The target is SPRY domain-containing SOCS box protein 1 from Strongyloididae, possibly just one domain of it.

Target sequence: MMGQTPSRNETRNESRNESRNTVLGGTSPNPGREEANLFDFIPEDNEFGQNGGGVGTGDGSQNPSSIAIRNRLAYRFSLHRIHQNLLQFNRQFPSQRPSSETSRRQLKLSCNIGDDEYKEYYDADIGYPEKFKIIIEGGPPDRKVMEEHAWNPNDSSLNIYVKDDDPLTLHRNPVAQSTDCIRGKVGFKKGFHVWKITWPLRQRGTHAVIGVATKNARLQSVGYTSLIGSTVDSYGWDIVRLKCSHDGRNNVHWGYPNENWNNYLGIGESFSVPESIYCILDMDEGYMAFATEEEYLGVAFRGLRGKELFPIVSAVWGHCEITMEYMGGVPPEAPSLMSTCRRAIRSHVGRKNLYKIFDLDLPNSCIEYLLYR

Starting minibinder sequence: MTIEEYYADNLTDEERELVRRGIRKMKDKYGVDMDERFEPPPEEDKEAMLEQLLAQMQDVLEED

Backbone model:
């Protein structure tokens, strides 16, 4: 049932979508280009996916991160519409199925997009995971389960403690010139797991990092650093600098969320990390991703299979209080024949050539399954 | 209330300028408005939190 899911490149908030954002900012000086193809870019089902609901009072404020999010959604809707047009053509003219090269050329001509944007749409490694949707829609687990997966008071810097009256929440003492970490109680070797980090904006200071680590990662350092992700023992997303790191001492780091999709966004706009962030860890496929309540941010880390990884944060701000809520997991299972074939086919095709899956003589539902669409 | 106003009696002129410059850099470079995010600490912790603040502002100004 993969045919209607556009979300593999896009944070889908299907139950909580805020996609009726006002079109703002960069008024194009080239209105003829927009007018010529605008209706071909906008999927008809975007109204269908708008259920009006951010959690709580979604504020229509003019802040830069809200504008940047809306512009990324509009860009993804344009690429999604292009994909749907290809599927519609294949349905209407099965004996005339165009090659991926022909389809790419036709779309570039009719939609005025570059080759890199087209390939980038199909280069998504792993789209919005269905297991994440199932876990979130199932609601939180019992409080007992959350506490079993909470911060480990016996696996922290000496400057961090777990609150007596709230075992899900750490507290950092106001110690100068120190970066301090705590691991969760449970290390994950297998399965799919989701937890939510709540980190108040006023409590982040100059360095705030969320991620996963082995049990060998350091839990304290002198000074203020993005400690998690600095070595091979941890994977860290610095939510102030918007930078992911693994083995950062050897300059292995990159911007996150992915900025390659931002070429159309307005000048001066930027993503800002909200107070709550979902951490998505798939130890069977070996990746980690993040999501907000409104947007799936995509894969942050790969190559995780075979490790034992614990939730971890590092903090520099005195009296910060960071809450971890385990949202649930799916235990490891033998992969289905379908998923095994998908992995094999995608591996054979290669990430840079995934757009050529349209060259396979397969029904549209299979093509969408192979592309995580 | 701004951070500078809250600590006014505890800051030298030099320290006040350090805080002002650091807070501006956090806003200009990282989009973080520390005065909008400021919550005064418990009074017994005021000195420790100020020490941490001064150290972090010095560190962020020396970055780059």
């Amino acid at each position: 049932m993969m045919g209607q899911t556009p979300s593999r490149n896009e944070t889908r908030n299907e139950s909580r979508n805020e996609s009726r954002n006002t079109v703002l900012g960069g008024t194009s000086p080239n209105p003829g280009r927009e007018e010529a193809n605008l209706f071909d870019f906008i999927p008809e089902d975007n109204e269908f996916g708008q259920n009006g609901g951010g959690v709580g009072t979604g504020d229509g404020s003019q802040n830069p991160s809200s504008i940047a999010i809306r512009n990324r959604l509009a860009y993804r809707f344009s690429l999604h519409r292009i994909h749907q047009n290809l599927l519609q053509f294949n349905r209407q003219f099965p004996s005339q199925r165009p090659s991926s090269e022909t389809s790419r050329r036709q779309l570039k001509l009719s939609c005025n997009i570059g080759d890199d944007e087209y390939k980038e749409y199909y280069d998504a490694d792993i789209g919005y995971p269905e297991k994440f949707k199932i876990i979130i829609e199932g609601g939180p687990p019992d409080r007992k389960v959350m506490e079993e997966h909470a911060w480990n008071p016996n696996d922290s810097s000496l400057n961090i403690y777990v609150k007596d009256d709230d075992p899900l929440t750490l507290h950092r003492n106001p110690v100068a010139q120190s970066t301090d970490c705590i691991r969760g109680k449970v290390g994950f070797k297998k399965g799919f797991h989701v937890w939510k980090i709540t980190w108040p904006l006023r409590q982040r200071g100059t360095h705030a990092v969320i991620g996963v680590a082995t049990k060998n990662a350091r839990l304290q350092s002198v000074g203020y650093t993005s400690l998690i992700g600095s070595t091979v023992d941890s994977y860290g997303w610095d939510i102030v600098r918007l930078k992911c790191s693994h083995d950062g001492r050897n300059n292995v780091h990159w911007g996150y969320p992915n900025e390659n999709w931002n070429n159309y966004l307005g000048i001066g706009e930027s993503f800002s990390v909200p107070e709550s962030i979902y951490c998505i860890l798939d130890m069977d496929e070996g990746y980690m991703a993040f999501a907000t309540e409104e947007e799936y941010l995509g894969v942050a880390f790969r190559g995780l299979r075979g490790k034992e990884l614990f939730p971890i944060v590092s903090a520099v701000w005195g009296h910060c209080e960071i809450t971890m809520e385990y949202m649930g997991g799916v235990p490891p299972e033998a992969p289905s024949l379908m998923s095994t074939c998908r992995r094999a086919i995608r591996s054979h095709v290669g990430r840079k050539n995934l757009y050529k899956i349209f060259d396979l003589d397969l029904p549209n539902s299979c093509i969408e399954y192979l592309l995580y669409r | 209330m701004t951070i500078e106003e809250y600590y006014a009696d505890n800051l030298t002129d030099e320290e006040r300028e350090l805080v002002r410059r650091g807070i501006r850099k956090m806003k200009d470079k990282y989009g973080v408005d520390m005065d909008e995010r400021f919550e005064p600490p418990p009074e017994e912790d005021k000195e420790a939190m100020l020490e941490q603040l001064l150290a972090q502002m010095q560190d962020v100004l020396e970055e780059d």

All structures here are modeled, and every effect on binding is a prediction rather than a measurement.

## Mutant 1: M49L and Q52L

The starting design is our first reference, the design to beat. Its M49 rests against target P174, W317, G318 and H319, while its Q52 touches W317 and hydrogen-bonds to target R172 and the G318 backbone.

Relative to the reference, the two leucines are predicted to weaken the association greatly. No reliable pose emerges. Leucine's side chain cannot make glutamine's hydrogen bonds, a plausible cause, though either swap could be responsible.

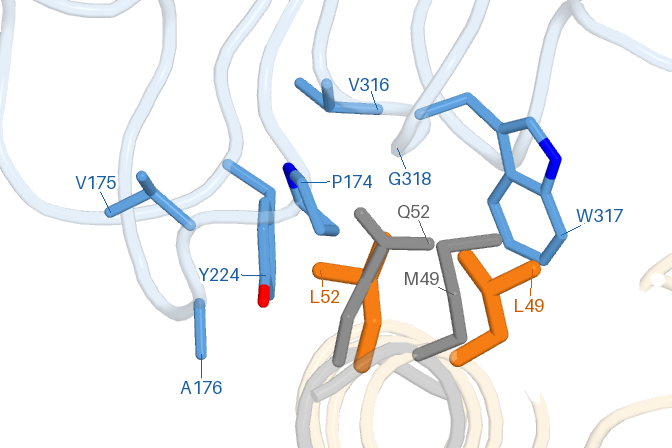
Q52L and M49L, with old side chains in gray, new ones in orange, and target residues including P174, W317 and G318 in blue. In every panel, a dashed line is a polar contact in that particular model; the description keeps to bonds found in a majority of the models.

## Mutant 2: E39Y and A55Y

Binder E39, in a loop, touches target R202. A55, on the binder's third helix, meets target Y224.

Introduced together, the tyrosines produce essentially no change in predicted binding, and neither is kept. Y39 still touches R202, and Y55 adds target A176 and Q177. However, the pose shifts and binder Q56 loses its packing against target V316, so gains and losses may cancel.

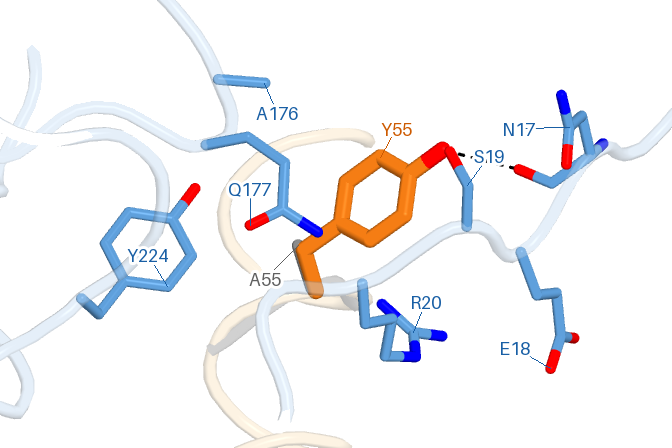
A55Y near target A176, Q177 and Y224, with the old binder overlaid on the new pose.

## Mutant 3: A48M and A55F

Two alanines on the binder's third helix grow larger: A48, which touches target P174, and A55, beside target Y224.

Predicted binding increases, making this the new reference. M48 keeps P174 and F55 reaches target Q177 as well as Y224, although Q56 again loses its V316 packing. Larger hydrophobic side chains probably bury more surface, but neither swap can claim the credit alone.

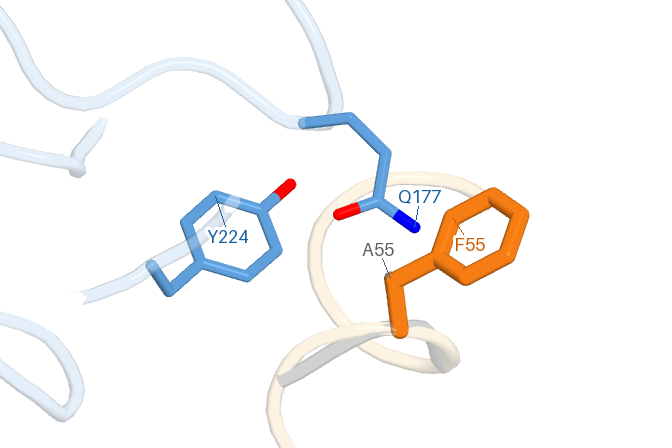
A55F beside target Q177 and Y224, with the old binder overlaid on the new pose.

## Mutant 4: Q52E and D59M

In the reference, binder Q52 touches target W317 and hydrogen-bonds to the G318 backbone. Binder D59 only grazes target Y224.

With these swaps, binding should strengthen, and both carry forward. In a shifted pose, E52 forms a salt bridge with target R172, nestles against P174, V175 and A176, and hydrogen-bonds to the V175 and G318 backbones. Binder Q56 regains its V316 packing. M59 still hardly reaches Y224, so a well-paired negative charge is an attractive explanation, though E52 is not tested alone.

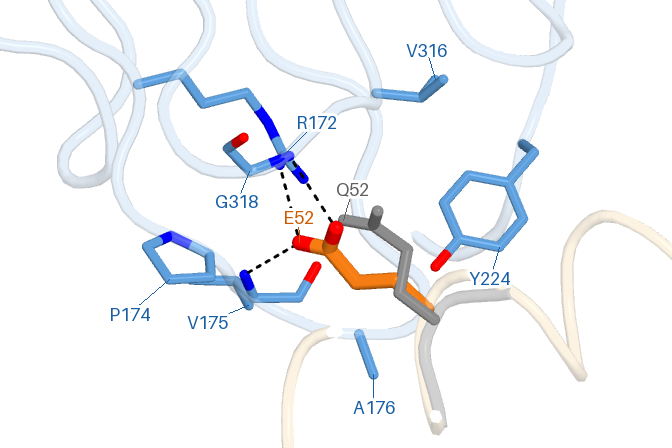
Q52E among target R172, P174, V175, A176 and G318.

## Mutant 5: E39G and V60W

Binder E39 lies against target R202, and binder V60 against target T206.

The predicted verdict is severe impairment, so the reference stands. Without a trustworthy pose, the cause is a guess: tryptophan may be too bulky beside T206, or glycine may loosen the loop.

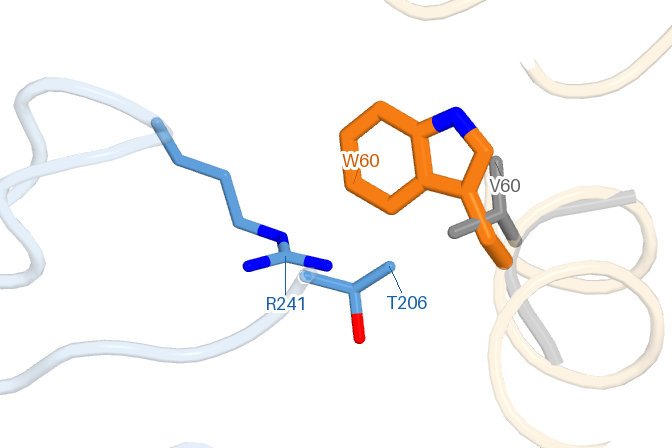
V60W with target T206 and R241.

## Mutant 6: E51D and M59S

Binder E51 rests on target A176, while binder M59 just brushes target Y224.

Modeling points to improved binding, and both swaps join the reference. D51 now scarcely touches A176, whereas S59 settles against Y224. A small side chain may fit better beside that ring, but these modest contact changes do not fully explain the gain.

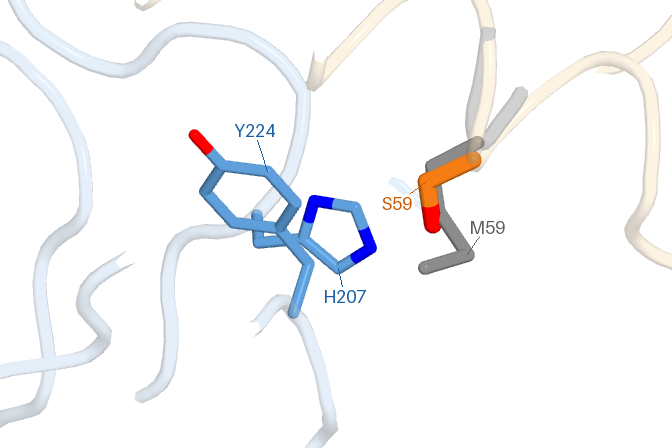
M59S with target H207 and Y224.

## Mutant 7: D45G and E52N

Binder D45 touches target P174 and hydrogen-bonds to H319. Binder E52 holds the salt bridge to target R172 and the bonds to the V175 and G318 backbones.

Compared with the reference, the modeled association is far weaker, and the swaps are dropped. G45 makes no lasting contact. N52 finds other hydrogen bonds, to target Y224 and V316, but a neutral amide cannot form the salt bridge. Losing both acidic anchors probably outweighs the new contacts.

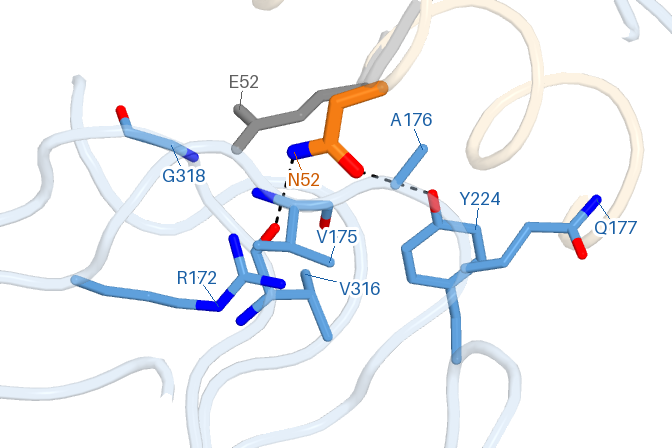
E52N near target R172, Y224 and V316, with the old binder overlaid on the new pose.

## Mutant 8: M49Y and E52N

Binder M49 sits against target P174, W317 and G318, about a helical turn from E52 and its bridge to target R172.

This pair produces a large loss in predicted binding and is discarded. The pose moves, leaving Y49 touching only target H319 and N52 only A176, and binder D45 loses its H319 hydrogen bond. Besides the missing charge, a rigid ring may fit poorly where flexible methionine lay.

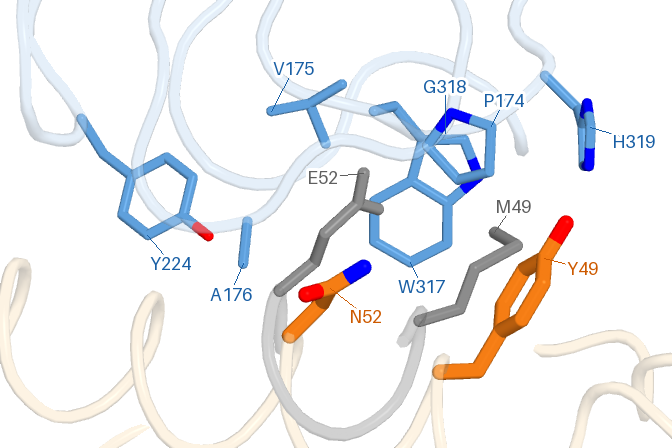
E52N and M49Y with target P174, A176, W317 and H319.

## Mutant 9: M26H and D51Y

M26, on the binder's second helix, contacts target T206. Binder D51 skims target A176.

Computed binding decreases sharply, so neither swap stays. H26 and Y51 keep much the same contacts, but binder M48 loses A176 and binder S59 loses target Y224. The swapped residues' own contacts do not explain the drop; the third helix may sit less snugly.

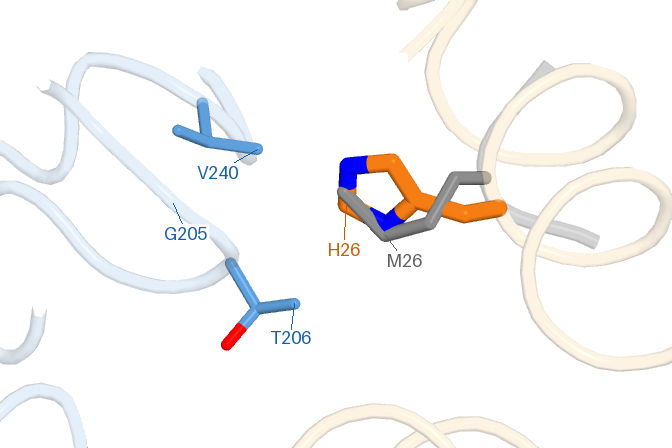
M26H near target G205, T206 and V240.

## Mutant 10: M49Q and E52P

Binder M49 covers target P174, W317 and G318, while binder E52 links target R172 and the nearby backbone.

Once these swaps are applied, binding should weaken greatly, and the reference is retained. The binder shifts, Q49 makes only glancing contacts, and P52 touches just target A176. Proline removes the charge and probably distorts the helix, while glutamine makes a hydrophobic contact polar.

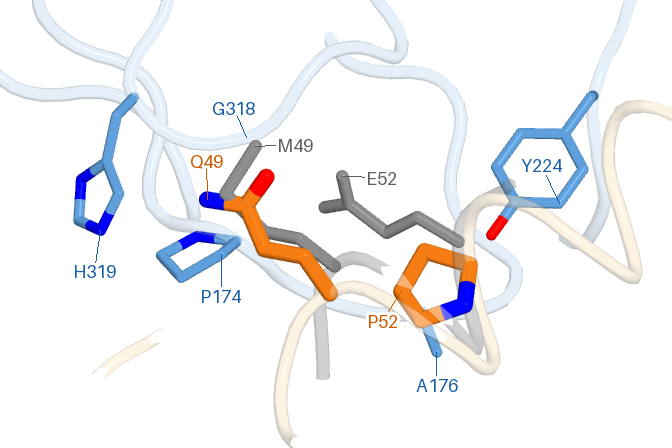
E52P and M49Q near target P174, A176 and G318, with the old binder overlaid on the new pose.

## Mutant 11: M26Q and P42D

Binder M26 leans on target T206, and the binder's loop residue P42 on target H319.

The prediction is a major impairment of binding, so both are set aside. Q26 still meets T206, but D42 has no stable partner and binder D45 loses target P174. Proline may help position the loop leading into the third helix, although losing hydrophobic M26 could also matter.

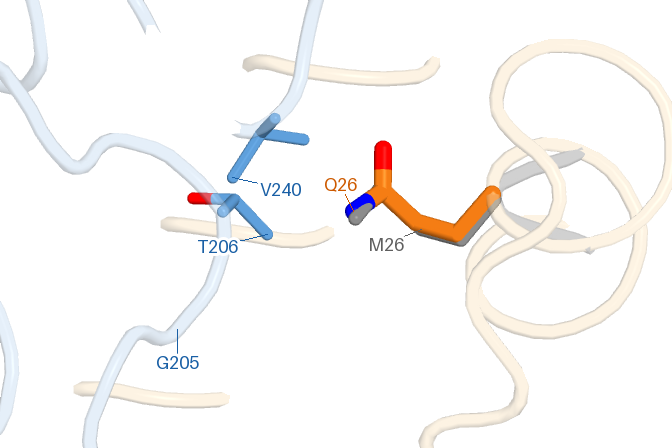
M26Q near target G205, T206 and V240, with the old binder overlaid on the new pose.

## Mutant 12: R37Y and D45Y

Binder R37 touches target L201 and R202, bonds to R202 through its own backbone, and lies near the similarly charged target R204. Binder D45 contacts target P174 and hydrogen-bonds to H319.

Modeling returns much poorer binding, and the reference holds. Y37 keeps the packing and Y45 still touches H319, but both hydrogen bonds vanish, as does one from the binder's F38 backbone to R202. Those losses likely outweigh any relief of charge repulsion.

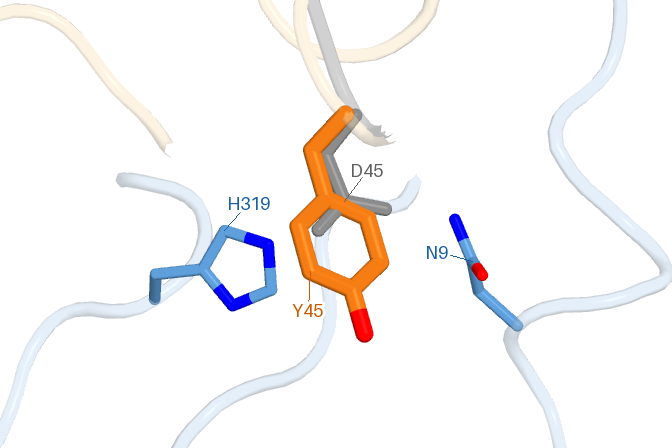
D45Y with target N9 and H319, with the old binder overlaid on the new pose.

## Mutant 13: M34R and R37P

In the binder's loop, M34 lightly brushes target G205, T206 and W317, while R37 lies along target L201 and R202.

Against the reference, the association is predicted to be far weaker, and neither swap survives. P37 keeps a backbone bond to R202 but loses the packing, and binder F38's bond disappears. R34 ends up near target R202 and R204, where its positive charge may be unwelcome.

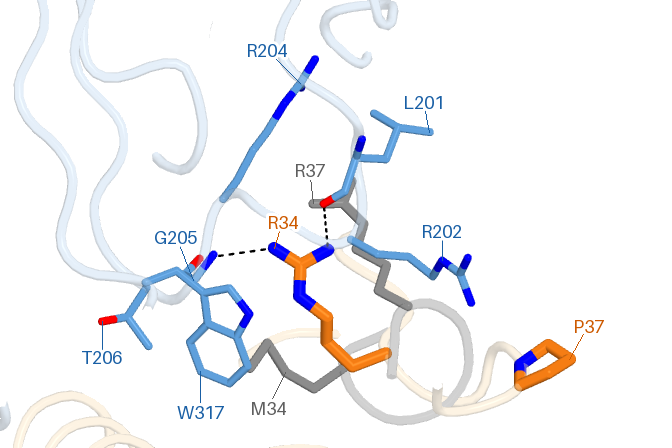
M34R and R37P with target L201, R202, R204 and W317.

## Mutant 14: E52K and F55V

Binder E52 pairs with target R172, and binder F55 spreads over target A176, Q177 and Y224.

These swaps produce a steep loss in predicted binding and are rejected. No dependable pose is found. Lysine would presumably repel R172, and valine offers less surface while suiting a helix less well.

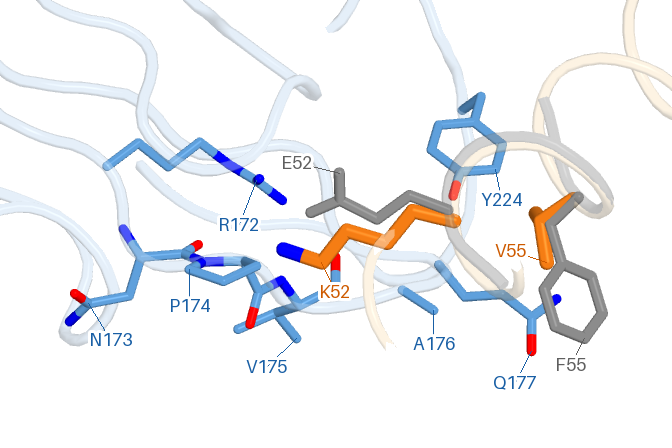
E52K and F55V near target R172, A176, Q177 and Y224, with the mutant overlaid on the earlier design's pose.

## What this target wants

The best design is mutant 6, predicted to bind far better than the start. It carries A48M, E51D, Q52E, A55F and D59S.

Final sequence: MTIEEYYADNLTDEERELVRRGIRKMKDKYGVDMDERFEPPPEEDKEMMLDELLFQMQSVLEED

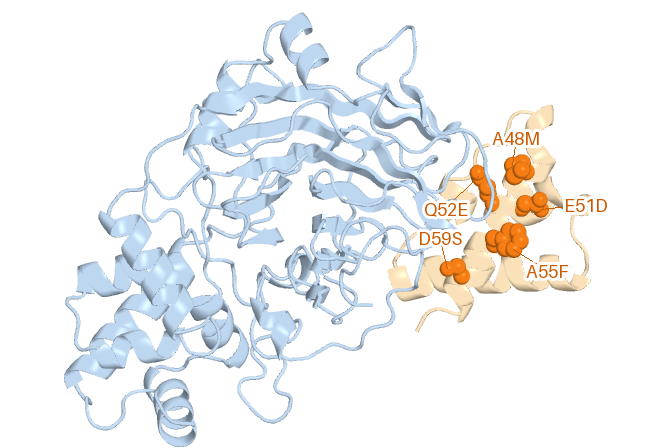
The final complex, with the target in pale blue, the binder in pale orange, and side chains that differ from the start as orange spheres.

Because the swaps come in pairs, preferences at single positions are inferences. The predictions favor an interface built on the binder's third helix, with glutamate at 52 facing target R172 and the V175 and G318 backbones. Around it they favor hydrophobic side chains: methionines at 48 and 49 over target P174, and phenylalanine at 55 against Q177 and Y224. Short polar residues suit 51 and 59. Binder D45 hydrogen-bonds to target H319, and binder Q56, never swapped, to T206 and V316.

At the edges, the favored design keeps binder M26 and V60 on target T206, P42 on target H319, and the backbone of binder R37 and F38 bonded to target R202. Binder Y30 and E63, both untested, meet target R241.

The predictions argue against trading E52 for a neutral or positive residue, replacing M26, D45 or M49, putting bulk at 60, or adding glycine or proline along the contact surface.